# Substitutions in a minibinder against beta-hydroxyacyl-ACP dehydratase

The surface this 80-residue minibinder covers on beta-hydroxyacyl-ACP dehydratase from Betaproteobacteria includes a loop rich in ring-shaped side chains, a largely hydrophobic helix bearing an aspartate, and a strand that runs into another loop. All structures and binding effects described here are computed, and none is measured.

Target sequence: MVLLDQTWRVPADHPAFAGHFPGHPIVPGVVLLDRAVQMAQRLRGGPLAGWQVTQVKFLSPCGPDDELVFVLREGTRGGLAFSVHCGDREVASGGLLPPAP

Starting binder: SDPNEVVVNLRFDPREALGRRLARLAVQFLRNEGVPFRAGWVMVRDRGEIYPAFQAIIPRRDFEKKREFVLRLFGYPVNQ

Predicted complex (target, then binder):
């Protein structure tokens, strides 16, 4: 059951691409994880810095102008599961744990 | 320039909240994966340009154990 999804087109001029790498720009995985954490915080609240990502898998690269879909679903023990897709291609996945009370 | 260490950079600006947040997440994920490292903010000179970057320095043996994860986290090509 999808709780939240969000489309994000990777800006061609995203700051993370400068110097990374001529002719083959790749979105750093940390940028994807940050967006997933922000979605979790928007959905469930709590301080942003207290959210944790677990069981991260980076399955394929993505770059400028890619249209990404971030999907959040129910996880285990009060957490969430996320996945990132570019069309039929899975880019990344993992779990999200809320901040401790 | 230590041949027993690998250096990876994220081109983020420590003066911006986004840059600092992304750097903290990078540290978190290296730790969660069990990758030993030291890290800090540096100024990088590359092809006539100078810019701030968050730099991680990883012992080569440990980098090789988690090569794909580290490269993808930092946005480097994996199969090159």
């Amino acid at each position: 059951m999808v709780l939240l999804d969000q489309t994000w087109r990777v800006p061609a001029d995203h700051p993370a691409f400068a110097g990374h790498f001529p002719g083959h720009p790749i979105v750093p995985g940390v940028v994807l994880l940050d967006r997933a954490v922000q979605m979790a915080q928007r959905l469930r609240g709590g301080p942003l810095a207290g959210w944790q990502v677990t069981q991260v898998k980076f399955l394929s690269p993505c770059g400028p102008d890619d249209e990404l879909v971030f999907v959040l679903r129910e996880g285990t023990r009060g957490g969430l599961a996320f996945s990132v897709h570019c069309g039929d291609r899975e880019v990344a996945s993992g779990g999200l744990l809320p901040p401790a009370p | 320039s230590d041949p027993n260490e690998v250096v990876v950079n994220l081109r983020f600006d420590p003066r911006e909240a986004l840059g600092r947040r992304l750097a903290r997440l990078a540290v978190q994920f290296l730790r969660n994966e069990g990758v030993p490292f030291r890290a800090g903010w540096v100024m990088v000179r590359d092809r006539g340009e100078i810019y701030p970057a968050f730099q991680a320095i990883i012992p080569r043996r440990d980098f090789e154990k988690k090569r794909e994860f580290v490269l993808r986290l930092f946005g480097y090509p994996v199969n090159q």

Each candidate makes one substitution in the parent sequence, meaning the best binder so far.

## Glu68→Phe

Problem: Glu68, in the binder's second helix, grazes target Phe58. Should Glu68→Phe go into the affinity-maturation round?

Solution: It is optional; predicted binding seems unaffected, and the parent sequence stays. The new ring rests against target Phe58, but this extra hydrophobic contact apparently adds little.

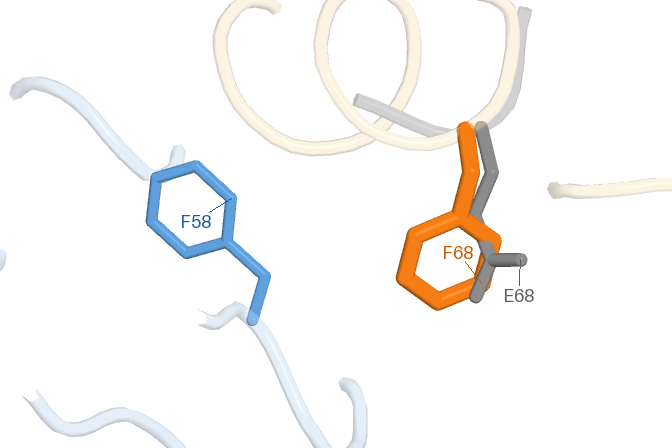
Glu68→Phe, with the old side chain in gray, the new one in orange and target Phe58 in blue. Only one of the repeated predictions is pictured each time, with dashes for its possible hydrogen bonds; the description keeps to bonds found in a majority of the models.

## Arg72→Ser

Problem: Arg72, in the binder's second helix, lies against target Phe58 and Ser60, hydrogen-bonds to the Leu59 backbone, and shares a backbone hydrogen bond with Gly29. Does Arg72→Ser weaken or strengthen the association?

Solution: It is predicted to strengthen it, and Ser72 enters the parent sequence. Serine keeps the interactions with target Gly29 and Phe58 while giving up Leu59 and Ser60. The contacts alone do not explain the gain.

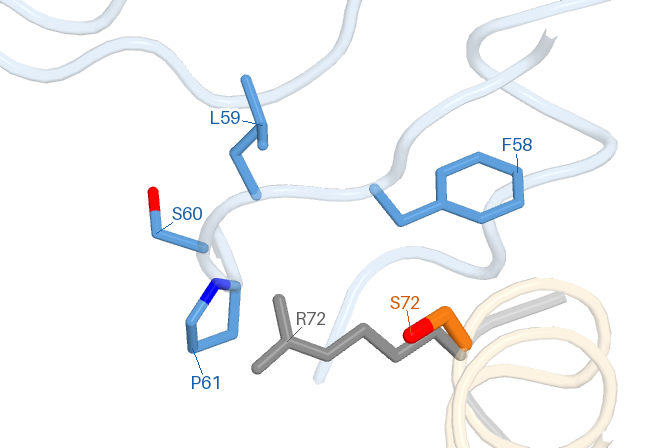
Arg72→Ser beside target Phe58, Leu59, Ser60 and Pro61.

## Arg11→Lys

Problem: Arg11, in a binder loop, rests on target Ala18. Would Arg11→Lys bind any differently from the parent sequence?

Solution: No, essentially no differently in the prediction, so Arg11 stays. Lysine still meets target Ala18 and adds a hydrogen bond to its backbone. Either long, positive side chain seems to serve.

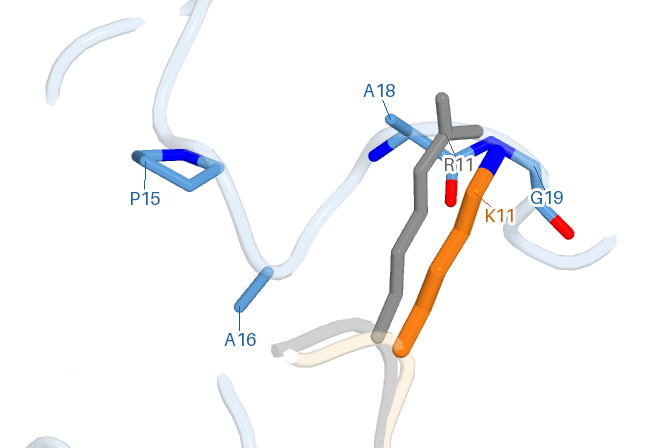
Arg11→Lys with target Pro15, Ala16, Ala18 and Gly19.

## Ala26→Trp

Problem: Ala26, in the binder's first helix, only just reaches target Val30. What verdict would you give Ala26→Trp?

Solution: Very unfavourable; predicted binding drops sharply, and Ala26 stays. Tryptophan also only skims target Val30. Nearby binder residues gain contacts, but binder Leu10 loses target Pro28 and Val30, and binder Phe29 loses Val30 too. The bulky ring probably shifts how the helix sits.

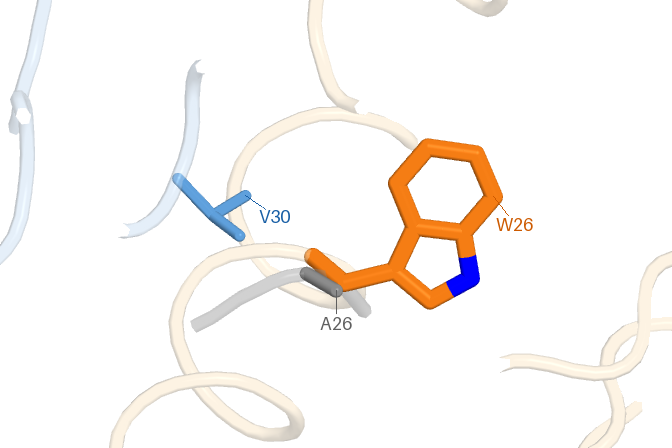
Ala26→Trp next to target Val30.

## Asn9→His

Problem: Asn9, in the binder's first strand, makes light contact with target His20 in this parent sequence. Is Asn9→His a gain, a loss or a wash?

Solution: A predicted wash, so Asn9 remains. The histidine's backbone hydrogen-bonds to target His20. Asparagine does the same in the starting binder, suggesting that the bond needs neither side chain in particular.

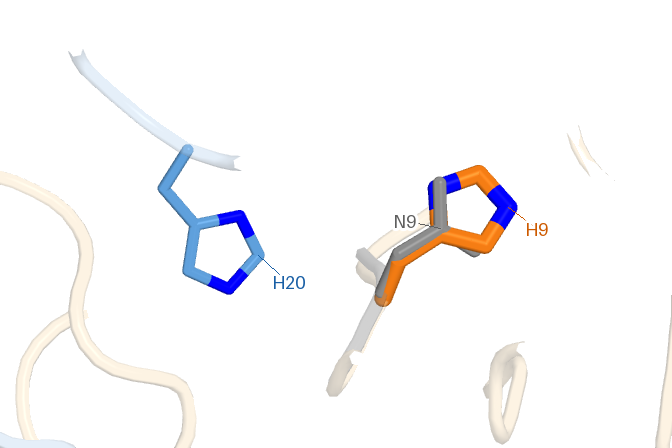
Asn9→His beside target His20.

## Phe12→Ile

Problem: Phe12, in a binder loop, sits against target Ala16 and Val30. Would Phe12→Ile be a gain or a loss for binding?

Solution: Neither one, as modelled, and Phe12 is retained. Isoleucine keeps target Ala16 but not Val30, so a smaller hydrophobic group appears sufficient.

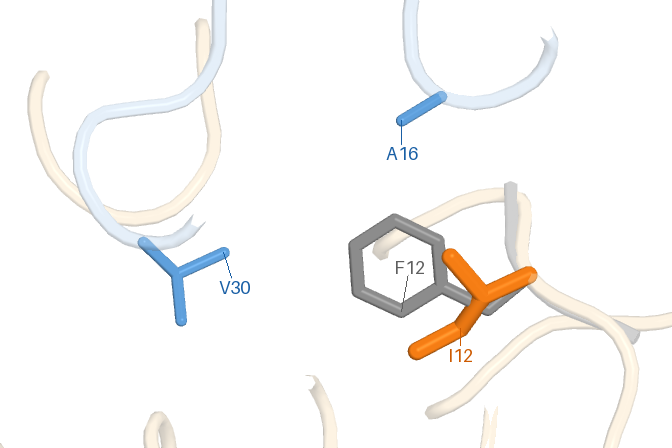
Phe12→Ile with target Ala16 and Val30.

## Arg21→Ala

Problem: Arg21, in the binder's first helix, forms a salt bridge with target Asp34. Should Arg21→Ala go into affinity maturation?

Solution: No; it is predicted to undermine binding, and Arg21 stays. Alanine makes no lasting contact with the target. Removing the positive partner of target Asp34 is the likely cost.

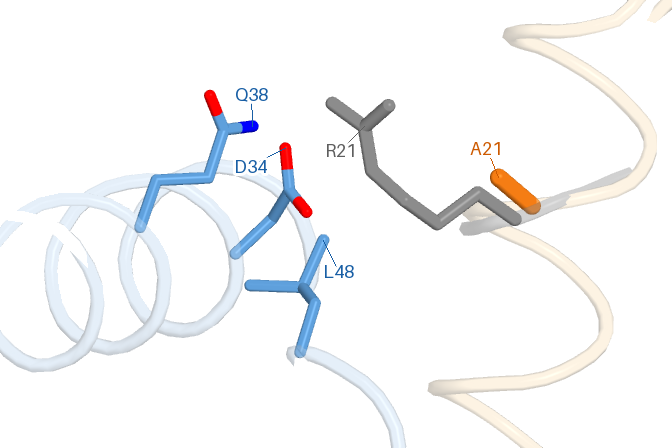
Arg21→Ala with target Asp34, Gln38 and Leu48.

## Leu73→Phe

Problem: Leu73, in the binder's second helix, nestles against target Val30 and Phe58, while its backbone hydrogen-bonds to those of Gly29 and Val30. Does Leu73→Phe weaken or strengthen the association?

Solution: It weakens the computed association, so Leu73 remains. Phenylalanine keeps those interactions and reaches target Leu33, but binder Phe29 loses target Val30, Leu33 and Val53. The larger side chain may be crowding out its neighbour.

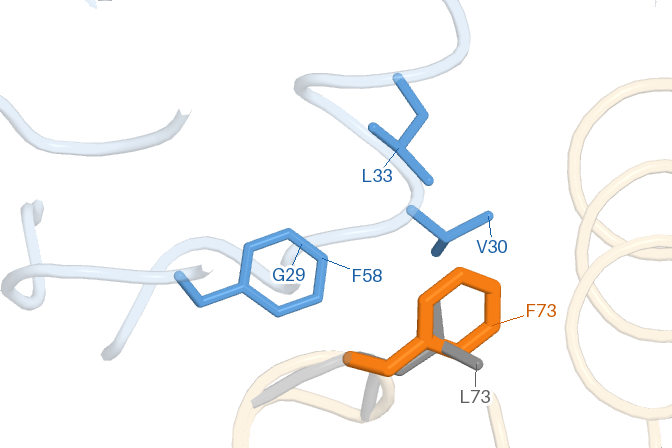
Leu73→Phe among target Gly29, Val30, Leu33 and Phe58.

## Phe69→His

Problem: Phe69, in the binder's second helix, presses against target Val56 and Phe58. Would Phe69→His bind any differently from the parent sequence?

Solution: Yes, it is expected to bind more strongly, and His69 is carried forward. Histidine only brushes target Val56, Lys57 and Phe58. Binder Gln28 gains a hydrogen bond to the target Trp51 backbone and contact with Gln52. Binder Phe12 trades target Val30 for Pro15, and binder Phe29 leaves target Val30 and Leu33. The benefit may come from this wider resettling.

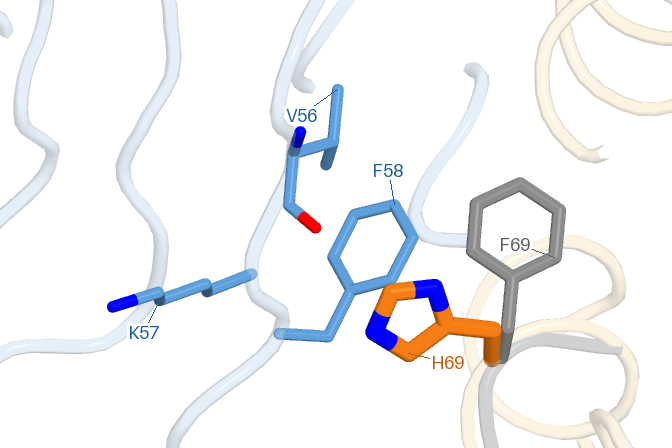
Phe69→His beside target Val56, Lys57 and Phe58.

## Gly75→Leu

Problem: Gly75, in the loop after the binder's second helix, lightly touches target Phe21, Ile26, Val27, Pro28 and Gly29. What is your verdict on Gly75→Leu?

Solution: Strongly unfavourable; modelled binding falls steeply, and Gly75 stays. Leucine merely grazes target Phe21. Despite added packing by the first helix, binder Asn9 loses its bond to target His20, and binder Leu10 loses target Pro28 and Val30. This close approach probably leaves no room for leucine.

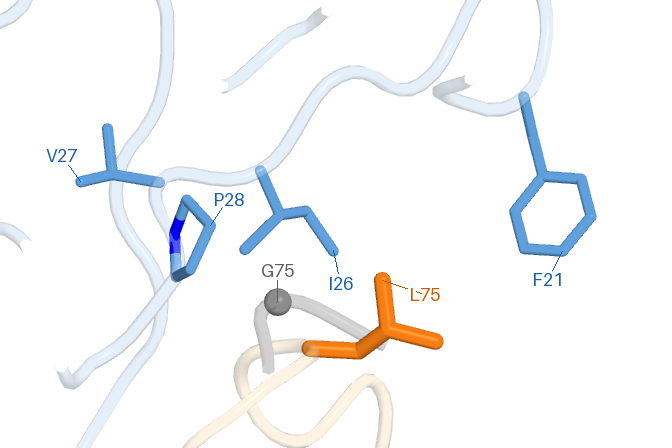
Gly75→Leu with target Phe21, Ile26, Val27 and Pro28.

## Phe74→Asp

Problem: Phe74, ending the binder's second helix, has only glancing contact with target Pro28. A quick check on Phe74→Asp: gain, loss or wash?

Solution: A large predicted loss, so Phe74 is kept. Aspartate meets target His20 and hydrogen-bonds to it, and some contacts form elsewhere, yet binder Asn9 and Leu10 lose their hold on the target. The phenylalanine may support the binder's own packing in a way a small, charged group cannot.

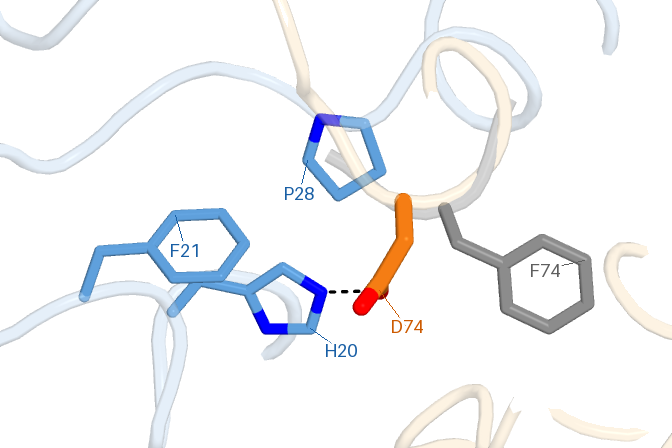
Phe74→Asp near target His20, Phe21 and Pro28.

## Ser72→Arg

Problem: Binder Ser72 touches target Phe58 and shares a backbone hydrogen bond with Gly29. Would Ser72→Arg be a gain or a loss?

Solution: Neither one is predicted, and Ser72 stays. Arginine recovers its contacts with target Leu59 and Ser60, and binder Leu25 picks up target Leu33. Serine's earlier advantage does not show alongside binder His69, so it may depend on context.

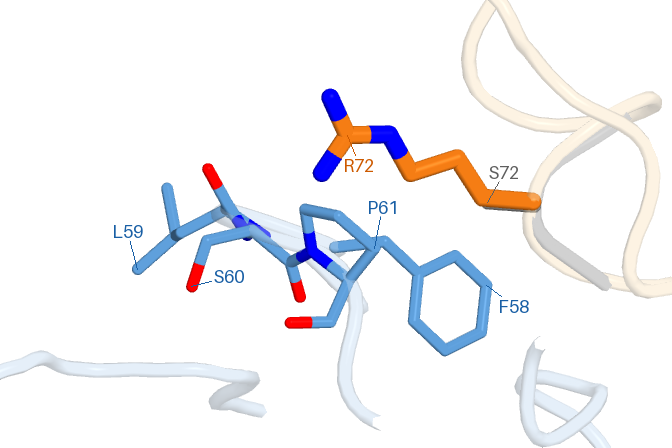
Ser72→Arg beside target Phe58, Leu59, Ser60 and Pro61.

## Asn32→Val

Problem: Asn32, in the binder's first helix, hydrogen-bonds to the backbone of target Val53. Does Asn32→Val belong in the affinity-maturation round?

Solution: It is optional; computed binding seems unaffected, and Asn32 remains. Valine's side chain cannot form the bond and only skims target Val53 and Thr54, which suggests that the bond contributes little.

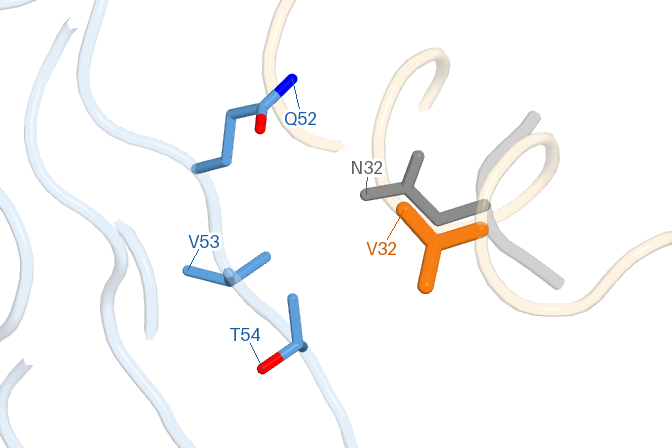
Asn32→Val with target Gln52, Val53 and Thr54.

## Leu73→Trp

Problem: Binder Leu73 still lies against target Val30 and Phe58, with backbone hydrogen bonds to Gly29 and Val30. Does Leu73→Trp weaken or strengthen the association?

Solution: It is predicted to weaken it greatly, and Leu73 stays. Tryptophan retains these interactions and adds target Leu33, but binder Asn9 loses its bond to target His20, and binder Leu10 leaves target Pro28 and Val30. As with phenylalanine, extra bulk seems to disturb other parts of the interface.

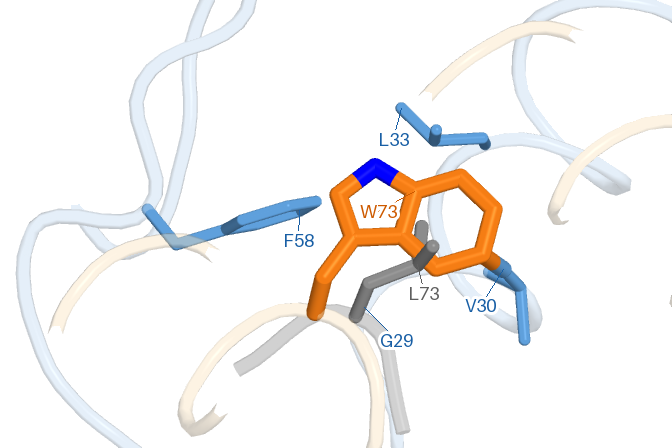
Leu73→Trp among target Gly29, Val30, Leu33 and Phe58.

## Leu10→Val

Problem: Leu10, in the binder's first strand, leans on target Pro28 and Val30. Would Leu10→Val bind any differently from the parent sequence?

Solution: No, predicted binding is essentially the same, and Leu10 is retained. Valine gives up both contacts and just reaches target His20, to which binder Asn9 no longer bonds. New packing, including binder Phe12 on target Val30 and binder Leu18 on target Pro15, may compensate. Losing the strand's contacts is therefore unlikely to explain the earlier large drops by itself.

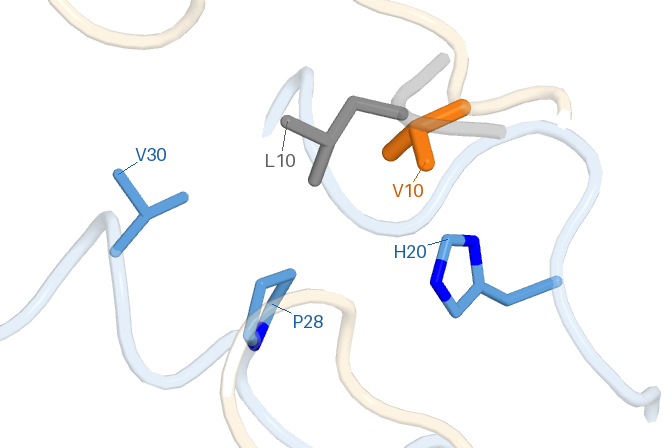
Leu10→Val with target His20, Pro28 and Val30.

## Phe12→Leu

Problem: In this parent sequence, binder Phe12 covers target His14, Pro15 and Ala16. What verdict would you give Phe12→Leu?

Solution: Neutral; modelled binding is flat, and Phe12 stays. Leucine keeps only target Ala16. As with isoleucine, the aromatic ring appears dispensable.

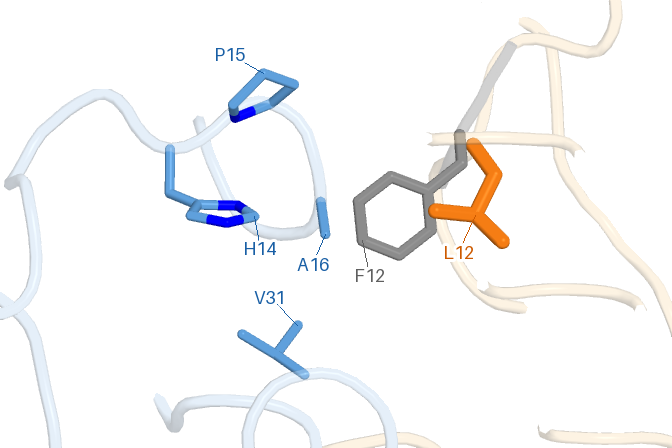
Phe12→Leu near target His14, Pro15, Ala16 and Val31.

## The resulting design

The best design carries Arg72→Ser/Phe69→His. It is predicted to bind far better than the starting binder, and its interface is modelled with confidence.

Final sequence: SDPNEVVVNLRFDPREALGRRLARLAVQFLRNEGVPFRAGWVMVRDRGEIYPAFQAIIPRRDFEKKREHVLSLFGYPVNQ

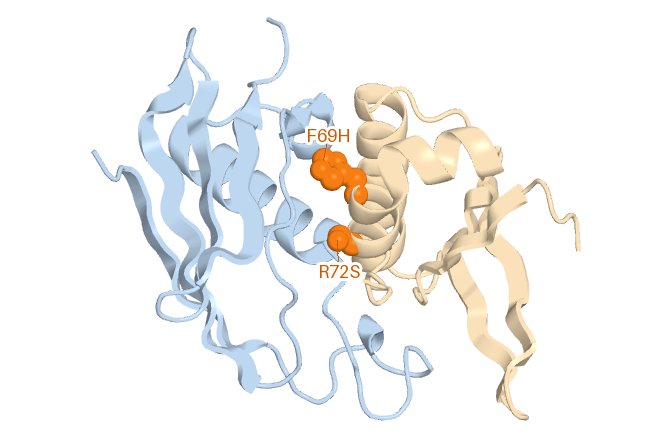
The final complex, with the target in pale blue, the binder in pale orange and the Arg72→Ser/Phe69→His side chains as orange spheres.

## What this target wants from a binder

The predictions favour a close fit around target Gly29 and Val30, where binder positions 72 and 73 make backbone hydrogen bonds. They prefer leucine to larger aromatics at 73, phenylalanine to aspartate at 74, and glycine to leucine at 75. On the binder's first helix, they favour a positive Arg21 opposite target Asp34 and a small Ala26. Near target Phe58, the more polar histidine is preferred to phenylalanine at binder position 69, and with it either serine or arginine serves at 72.

Binder positions 9, 10, 11, 12, 32 and 68 tolerate the substitutions tried. The changes to avoid, according to the predictions, are added bulk at 26, 73 or 75, an aspartate at 74, and removal of the salt bridge at 21.